Substitutions in a minibinder against a bacterial DUF3303 domain-containing protein

Target, a DUF3303 domain-containing protein: MPQYMTVHRAPGLLKEQWAENAPSVHAAQHARFVQAYVNLGAGFIFTIYEADTQDKLIEQFEELGLPYDEIHEIQFSQSAAELEQMLRKMGKLSGAGKAD

Starting minibinder: STPQERLDNEILAIFRAALGRALTRLAEKIREAGGEDRIPEELRRFARRYQEHFAEFWRASPALRERIERAARELLRILLQ

Predicted complex (target, then binder):
Amino acid sequence: MPQYMTVHRAPGLLKEQWAENAPSVHAAQHARFVQAYVNLGAGFIFTIYEADTQDKLIEQFEELGLPYDEIHEIQFSQSAAELEQMLRKMGKLSGAGKAD
Amino acid sequence: STPQERLDNEILAIFRAALGRALTRLAEKIREAGGEDRIPEELRRFARRYQEHFAEFWRASPALRERIERAARELLRILLQ
């Protein structure tokens, strides 16, 4: 199922208000909440969702009355561990460097 | 203006932009489905639900709720003229 990253401005939002909205997000049927990255001081929220289509995710935000600024499909992700693994593999492919 | 007034104004601006986009999107979908005569009822119903959820999310004061309701009515008037 495709994943989407979403951007929201939330000026003045308090942590308590964020927490109060969590049950509605968890119970929502059009898209599955995966993760959020939040800076409440800046009023800035990044969220990751799974949904069949972008339209389904938009429908969920509209039903919940949650404004959004951007939605983008995530084509891939890479963790620090995955990055290290890729670099080791590339290093092996370039050989033992100049010591060969 | 006070910090609270500036914050409320920013929140209201976010609401206006988001609801306007959502109503336009909904109207287009209904037209594409051949339901143009249902647009006024559908937009009013949607706007009522949207503003209620939005105001609850922000725990809007009575004053801000009134401004939110006024903004929704004005958007509907413009879109349904």
């Amino acid at each position: 199922m495709p994943q989407y990253m979403t951007v929201h401005r939330a000026p003045g939002l308090l942590k308590e208000q964020w927490a109060e909205n969590a049950p509605s997000v968890h119970a929502a049927q059009h898209a599955r909440f995966v993760q959020a990255y939040v800076n409440l001081g800046a009023g800035f929220i990044f969220t990751i969702y799974e949904a069949d289509t972008q339209d389904k995710l938009i429908e969920q935000f509209e039903e919940l009355g949650l404004p959004y600024d951007e939605i983008h499909e995530i084509q891939f992700s890479q963790s620090a561990a995955e990055l290290e693994q890729m670099l080791r593999k590339m290093g092996k492919l370039s050989g033992a460097g100049k010591a060969d | 203006s006070t910090p609270q007034e500036r914050l409320d104004n920013e929140i209201l601006a976010i609401f206006r932009a988001a609801l306007g986009r959502a109503l336009t999107r909904l109207a287009e979908k209904i037209r594409e489905a051949g339901g143009e005569d249902r647009i006024p009822e559908e937009l009013r119903r949607f706007a009522r639900r949207y503003q209620e959820h939005f105001a609850e999310f922000w725990r809007a004061s009575p004053a801000l709720r009134e401004r939110i309701e006024r903004a929704a009515r004005e958007l509907l008037r413009i879109l349904l003229q």

All structures and binding changes here are computed rather than measured, and reflect how a predictive model rates each variant's interface.

What does E10H/I11V/R25E do to the starting binder? Predicted affinity decreases sharply, and the start remains the incumbent, the best design so far. The variant cannot be placed reliably, so only the old contacts offer clues. Binder R25 forms salt bridges with target D55 and E62, and a glutamate there would probably be repelled. Binder E10 rests on target P11 and I11 grazes it, so those substitutions may also contribute.

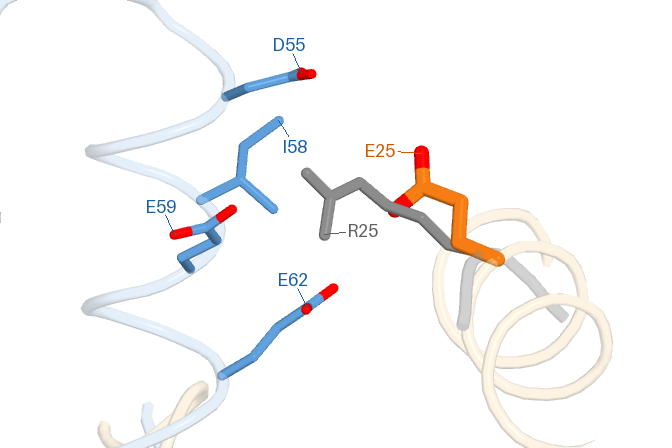
R25E overlaid on the incumbent's pose, with the old side chain gray, the new one orange, and target D55, I58, E59 and E62 blue. Throughout, dashed lines are the polar contacts of just the one model drawn; the text counts only contacts that most of the models share.

How does L7V/A22R/F57Q fare? It is computed to be strongly unfavorable, with no dependable bound structure. In the incumbent, L7 lies against target P11 and G12, A22 against target E62, and F57 against target L13, N21 and L66. Shortening the leucine, crowding the alanine's site and making the phenylalanine polar could each disturb this packing.

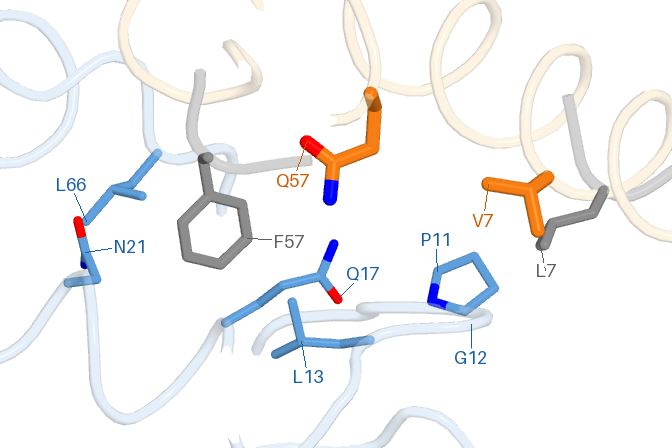
F57Q and L7V overlaid on the incumbent's pose, near target P11, G12, L13, N21 and L66.

What follows from F57L/W58F/R59G, at the end of the binder's second helix? Predicted affinity increases, and this variant becomes the incumbent. L57 keeps target N21 and L66 but releases L13. F58 retains target A10 and the hydrogen bond from its own backbone to target Q17, while trading target P11 and L13 for P67. G59 gives up a salt bridge to target E20. Smaller side chains may let this end settle more comfortably, although no single substitution can be credited.

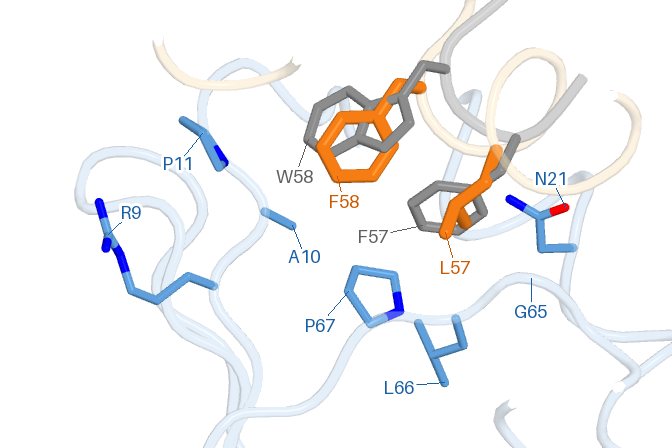
W58F and F57L beside target A10, P11, N21, L66 and P67.

What happens when A17R/H53K is added? The pair is computed to be favorable and is carried forward into a new incumbent. A17, on the first helix, has no lasting partner, whereas the longer, positive R17 forms a salt bridge with target D69. K53 stays against target L64 but lacks the histidine's hydrogen bond to the backbone of target E63. The new charge pair is a plausible cause, though the substitutions are not tested separately.

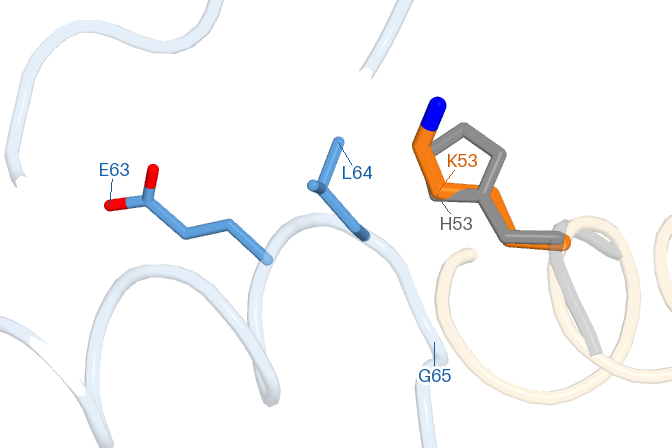
H53K beside target E63, L64 and G65.

How does this incumbent respond to E10H/R21P/L57M? Predicted affinity decreases greatly, and no trustworthy complex emerges. In the incumbent, E10 pairs with target R9, and R21 hydrogen bonds to the backbone of target Y68. Histidine lacks the negative charge, while proline cannot donate that bond and tends to break helices. Either could outweigh the milder exchange of leucine for methionine.

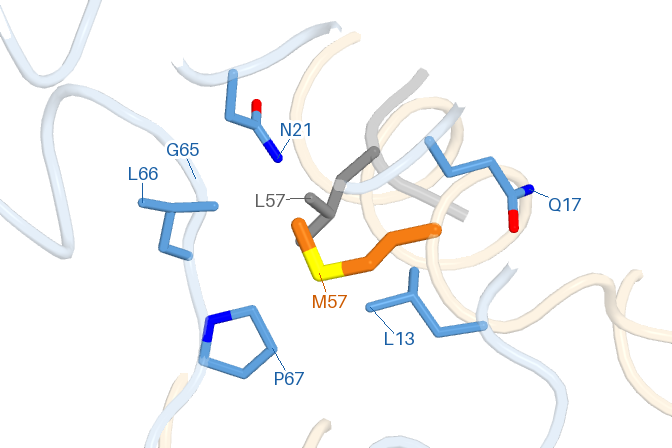
L57M among target L13, Q17, N21 and L66.

What is the effect of L7I/A18T/L57N? Predicted affinity is essentially unchanged, so the incumbent stays. I7 still covers target P11 and G12, and T18 still meets target P67. N57 keeps the leucine's partners, target N21 and L66, and adds hydrogen bonds to the target backbone at L64 and G65. Those bonds may just repay the cost of taking an amide out of water.

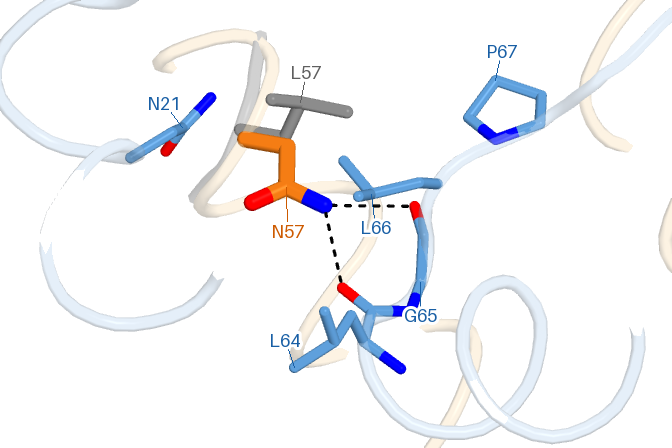
L57N with target N21, L64, G65 and L66.

Where does I14V/R44T/F54V lead? This step is computed to be about neutral and is not kept. V14 touches target R9, P11 and P67 as the isoleucine does, V54 still reaches target P67, and binder position 44 has no regular partner either way. Nearby, binder F58 leaves target P67 while binder L57 picks up target L13. Smaller nonpolar side chains seem adequate at positions 14 and 54.

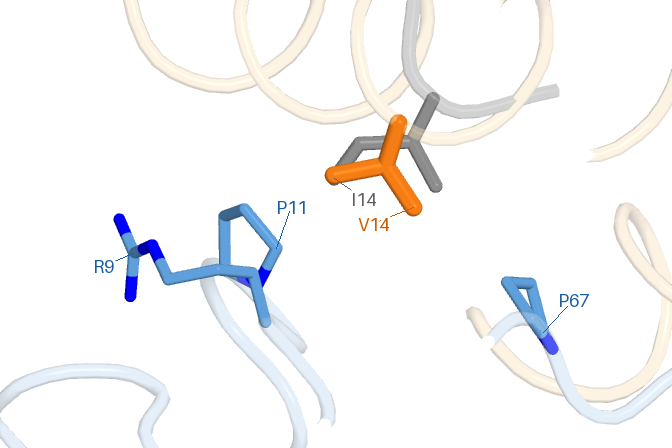
I14V against target R9, P11 and P67.

What comes of E10Q/R25K? Predicted affinity decreases, although both substitutions are chemically conservative. Neutral Q10 loses the salt bridge to target R9 and only brushes P11. K25 still pairs with target E62 but no longer reaches D55 or lies against I58. Arginine's broad charged tip can span two acids more readily than lysine's single amine, so lost charge pairing at either position may be responsible.

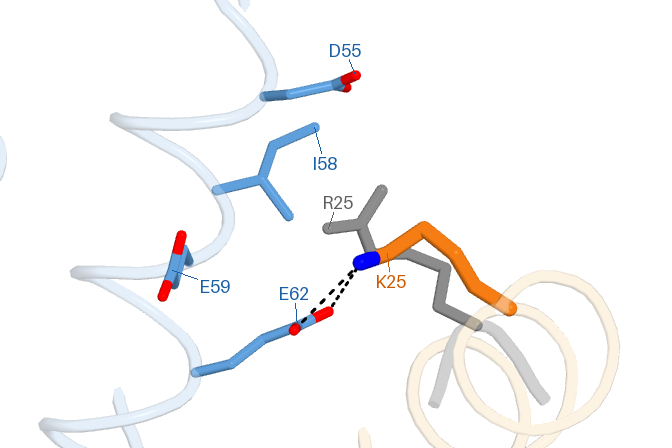
R25K facing target D55, I58, E59 and E62.

How do the aromatic substitutions A22Y/R25Y/F58W perform? They are computed to be highly unfavorable. Y22 adds contacts with target F61 and Y68 and a hydrogen bond to the backbone of target L66, while W58 bonds to the backbone of target P11. Y25, however, merely leans on target D55, and the arginine's salt bridges are gone. The additions apparently cannot offset that loss, or the rings bring strain of their own.

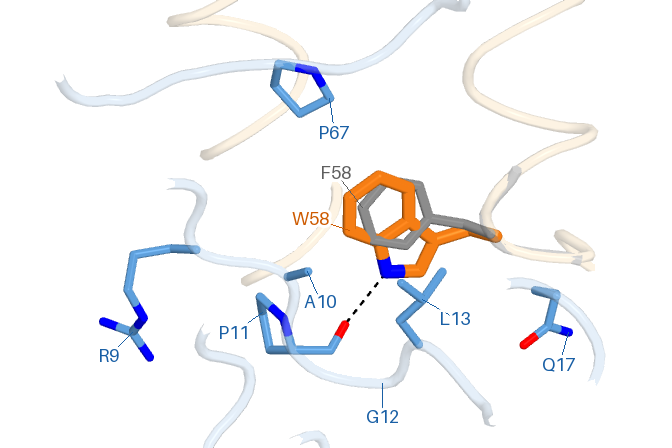
F58W near target A10, P11, Q17 and P67.

What does E10D/F46L/F58K bring? The result is a large decrease in predicted affinity. D10 keeps the charge but loses target R9, presumably for lack of reach, and L46 hardly meets target E62. K58 leaves target A10 and P67 for L14, and neighboring binder L57 comes away from target N21 and L66. The end of the second helix seems to shift out of its nonpolar seat.

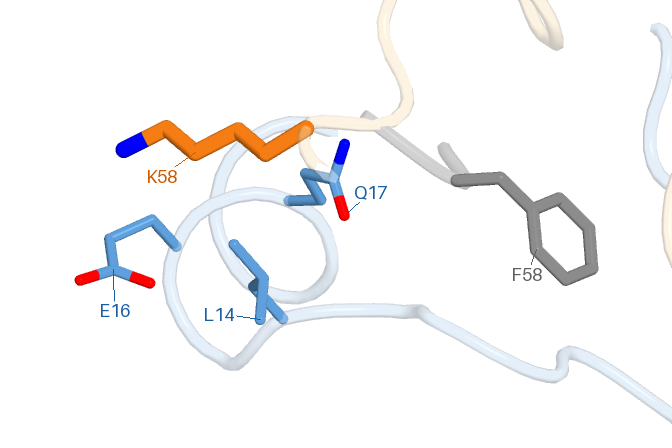
F58K near target L14, E16 and Q17, with the old binder overlaid on the new pose.

Which way does E10R/R21M/F58W move the prediction? Predicted affinity decreases steeply, and the variant has no reliable placement. Judging from the incumbent, R10 would set a positive charge beside target R9, and the M21 side chain could not hydrogen bond to the backbone of target Y68. The tryptophan's share cannot be separated from these.

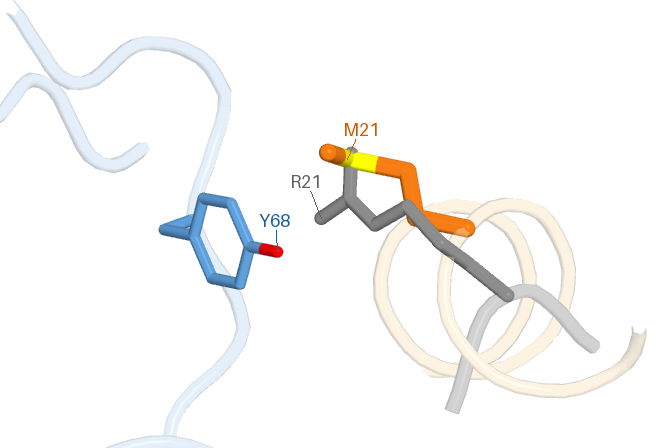
R21M overlaid on the incumbent's pose beside target Y68.

What happens with F46K/Y50G/G59E? The combination is computed to be very unfavorable. K46 gains a salt bridge to target E62, but G50 abandons the tyrosine's packing against target E62 and G65, and glycine may also loosen the second helix. In the following loop, E59 brings its negative charge close to target E20, a likely further penalty.

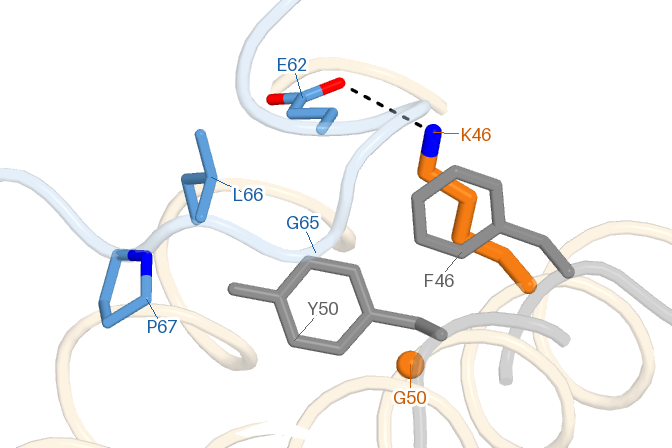
Y50G and F46K opposite target E62, G65, L66 and P67.

How does I14V/L79V compare with the incumbent? Predicted affinity holds about level, and the incumbent is retained. V14 keeps target P11 and P67 but this time misses R9, while position 79, on the third helix, stays out of the interface. Binder R17 loses its bridge to target D69, as binder I11 and F58 gain contact with target P11. Either the changes balance, or that bridge is not essential.

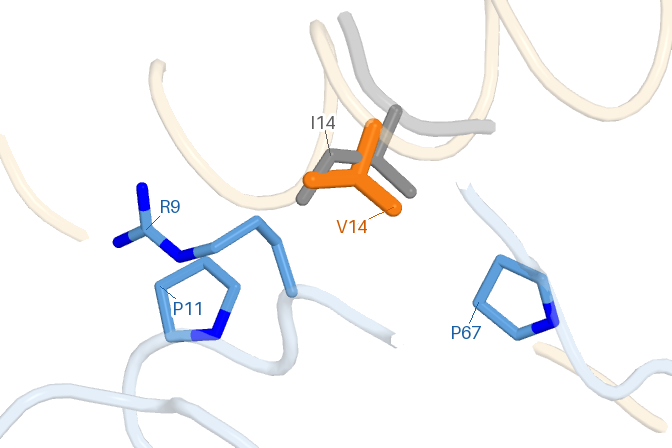
I14V with target R9, P11 and P67.

What results from swapping rings in F46W/Y50F/F58W? This step is computed to be unfavorable. W46 still lies on target E62, F50 on target E62 and G65, and W58 on target A10 and P67, with an extra hydrogen bond to the backbone of target P11. The old contacts survive, so they do not explain the result.

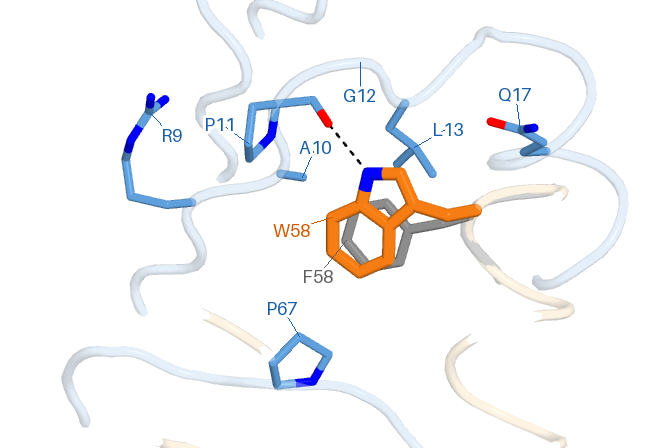
F58W beside target A10, P11, Q17 and P67.

And what of F46Y/Y50R/G59H? Predicted affinity decreases by a wide margin. Y46 and R50 now hydrogen bond to the backbone of target E62 instead of packing against that residue, and H59 bonds to target Q17 and E20. Meanwhile binder L57 slides from target N21 and L66 to P67, which binder F58 leaves. Polar bonds must compete with water and may be poor compensation for the displaced packing.

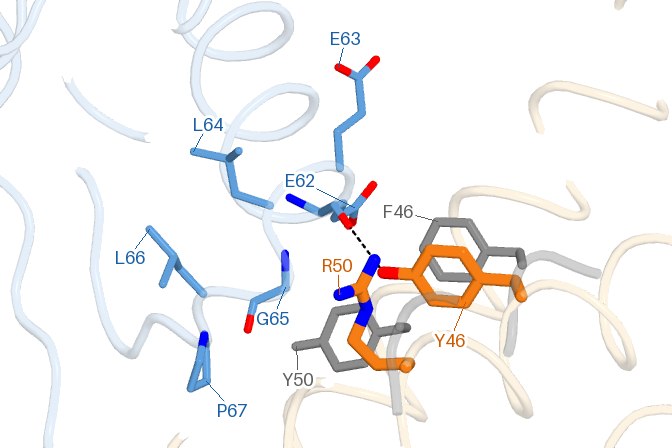
Y50R and F46Y along target E62 through P67.

What does I14Y/L57H do? It is computed to be strongly unfavorable. Y14 keeps the isoleucine's partners and adds hydrogen bonds to target D69 and the backbone of target R9. H57 keeps the leucine's partners and bonds to target N21. These contacts give no clear reason for the decline, although the tyrosine's bulk or the cost of burying polar rings might play a part.

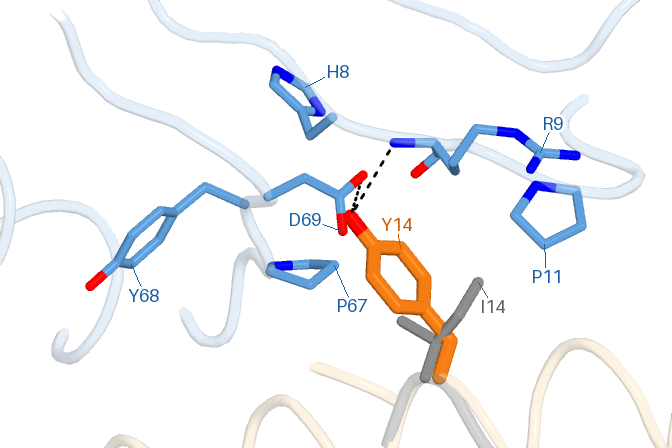
I14Y among target R9, P11, P67 and D69.

How does E10I/L57S turn out? Predicted affinity decreases. I10 cannot pair with target R9 and moves to G12, while the small S57 exchanges packing on target N21 and L66 for a hydrogen bond to target S24. Binder L7 also moves, from target P11 and G12 to L13 and Q17, which suggests that the binder slips into a less suitable position.

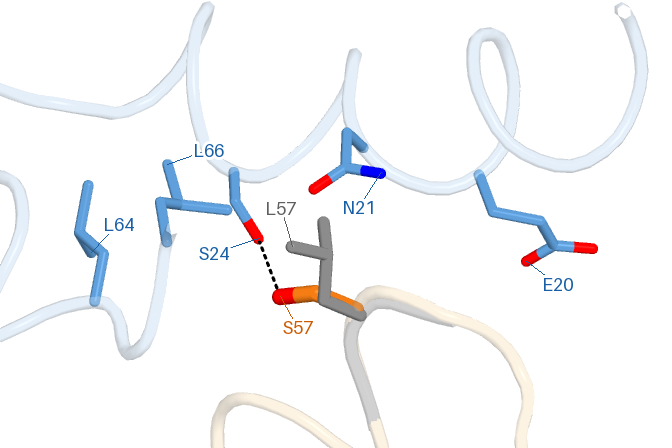
L57S near target N21, S24 and L66, with the old binder overlaid on the new pose.

What is the outcome of I14M/F54Y? The pair is computed to be unfavorable. Both keep their partners, with M14 on target R9, P11 and P67, and Y54 on target P67. The losses lie elsewhere, as binder R17 parts from target D69 and binder F58 moves from target P67 to P11. Longer side chains around target P67 may nudge their neighbors aside.

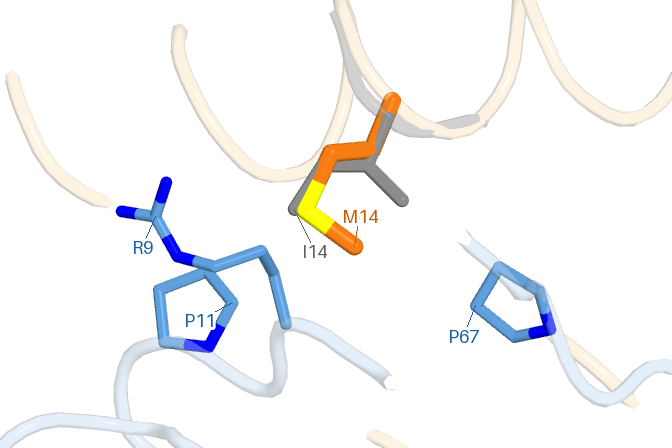
I14M against target R9, P11 and P67.

How does E10F/I14M/A22Y fare? Predicted affinity decreases sharply. F10 touches target P11 but cannot form the salt bridge to target R9, and M14 only skims target R9 and P67. Y22 spreads over target I58, F61, E62 and Y68, while binder Y50 loses target E62, just as in the earlier step containing A22Y. A large ring at position 22 may make its contacts at the expense of others.

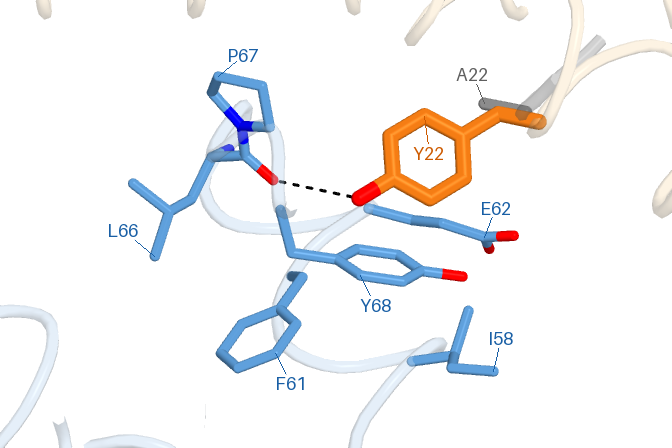
A22Y among target I58, F61, E62, L66 and Y68.

The best design overall carries A17R/H53K/F57L/W58F/R59G, and its predicted affinity is far above that of the start: STPQERLDNEILAIFRRALGRALTRLAEKIREAGGEDRIPEELRRFARRYQEKFAELFGASPALRERIERAARELLRILLQ

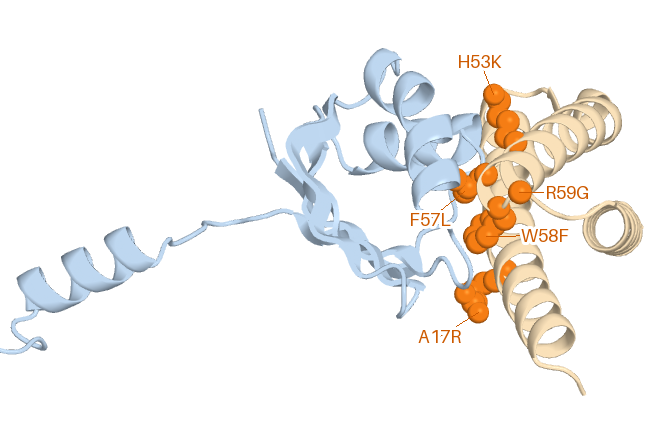
The final complex, with the target pale blue, the binder pale orange, and side chains that differ from the start as orange spheres.

The predictions favor a binder with compact nonpolar packing over the target's P11 and P67 loops, flanked by matched charges. Because every step combines substitutions, the preference at each position is an inference. On the first helix, the favored charges are E10 for target R9 and R25 for target D55 and E62, and every variant replacing either has lower predicted affinity. R21 holds the backbone of target Y68, and R17 pairs with target D69, though that bridge appears less critical. Binder positions 7 and 14 suit branched aliphatic side chains, position 18 a small one, and position 22 alanine.

On the second helix, the predictions favor F46 and Y50 against target E62, K53 beside target L64, and phenylalanine or valine at 54 against target P67. Leucine at 57 covers target N21 and L66, with asparagine apparently tolerated, and phenylalanine at 58, followed by glycine, fits target A10 and P67. They disfavor like charges facing target R9, E20, D55 or E62, large rings at binder positions 14 and 22, tryptophan or lysine at 58, and proline or glycine within the contacting helices. Extra hydrogen bonds are not computed to make up for losing the established packing and charge pairs.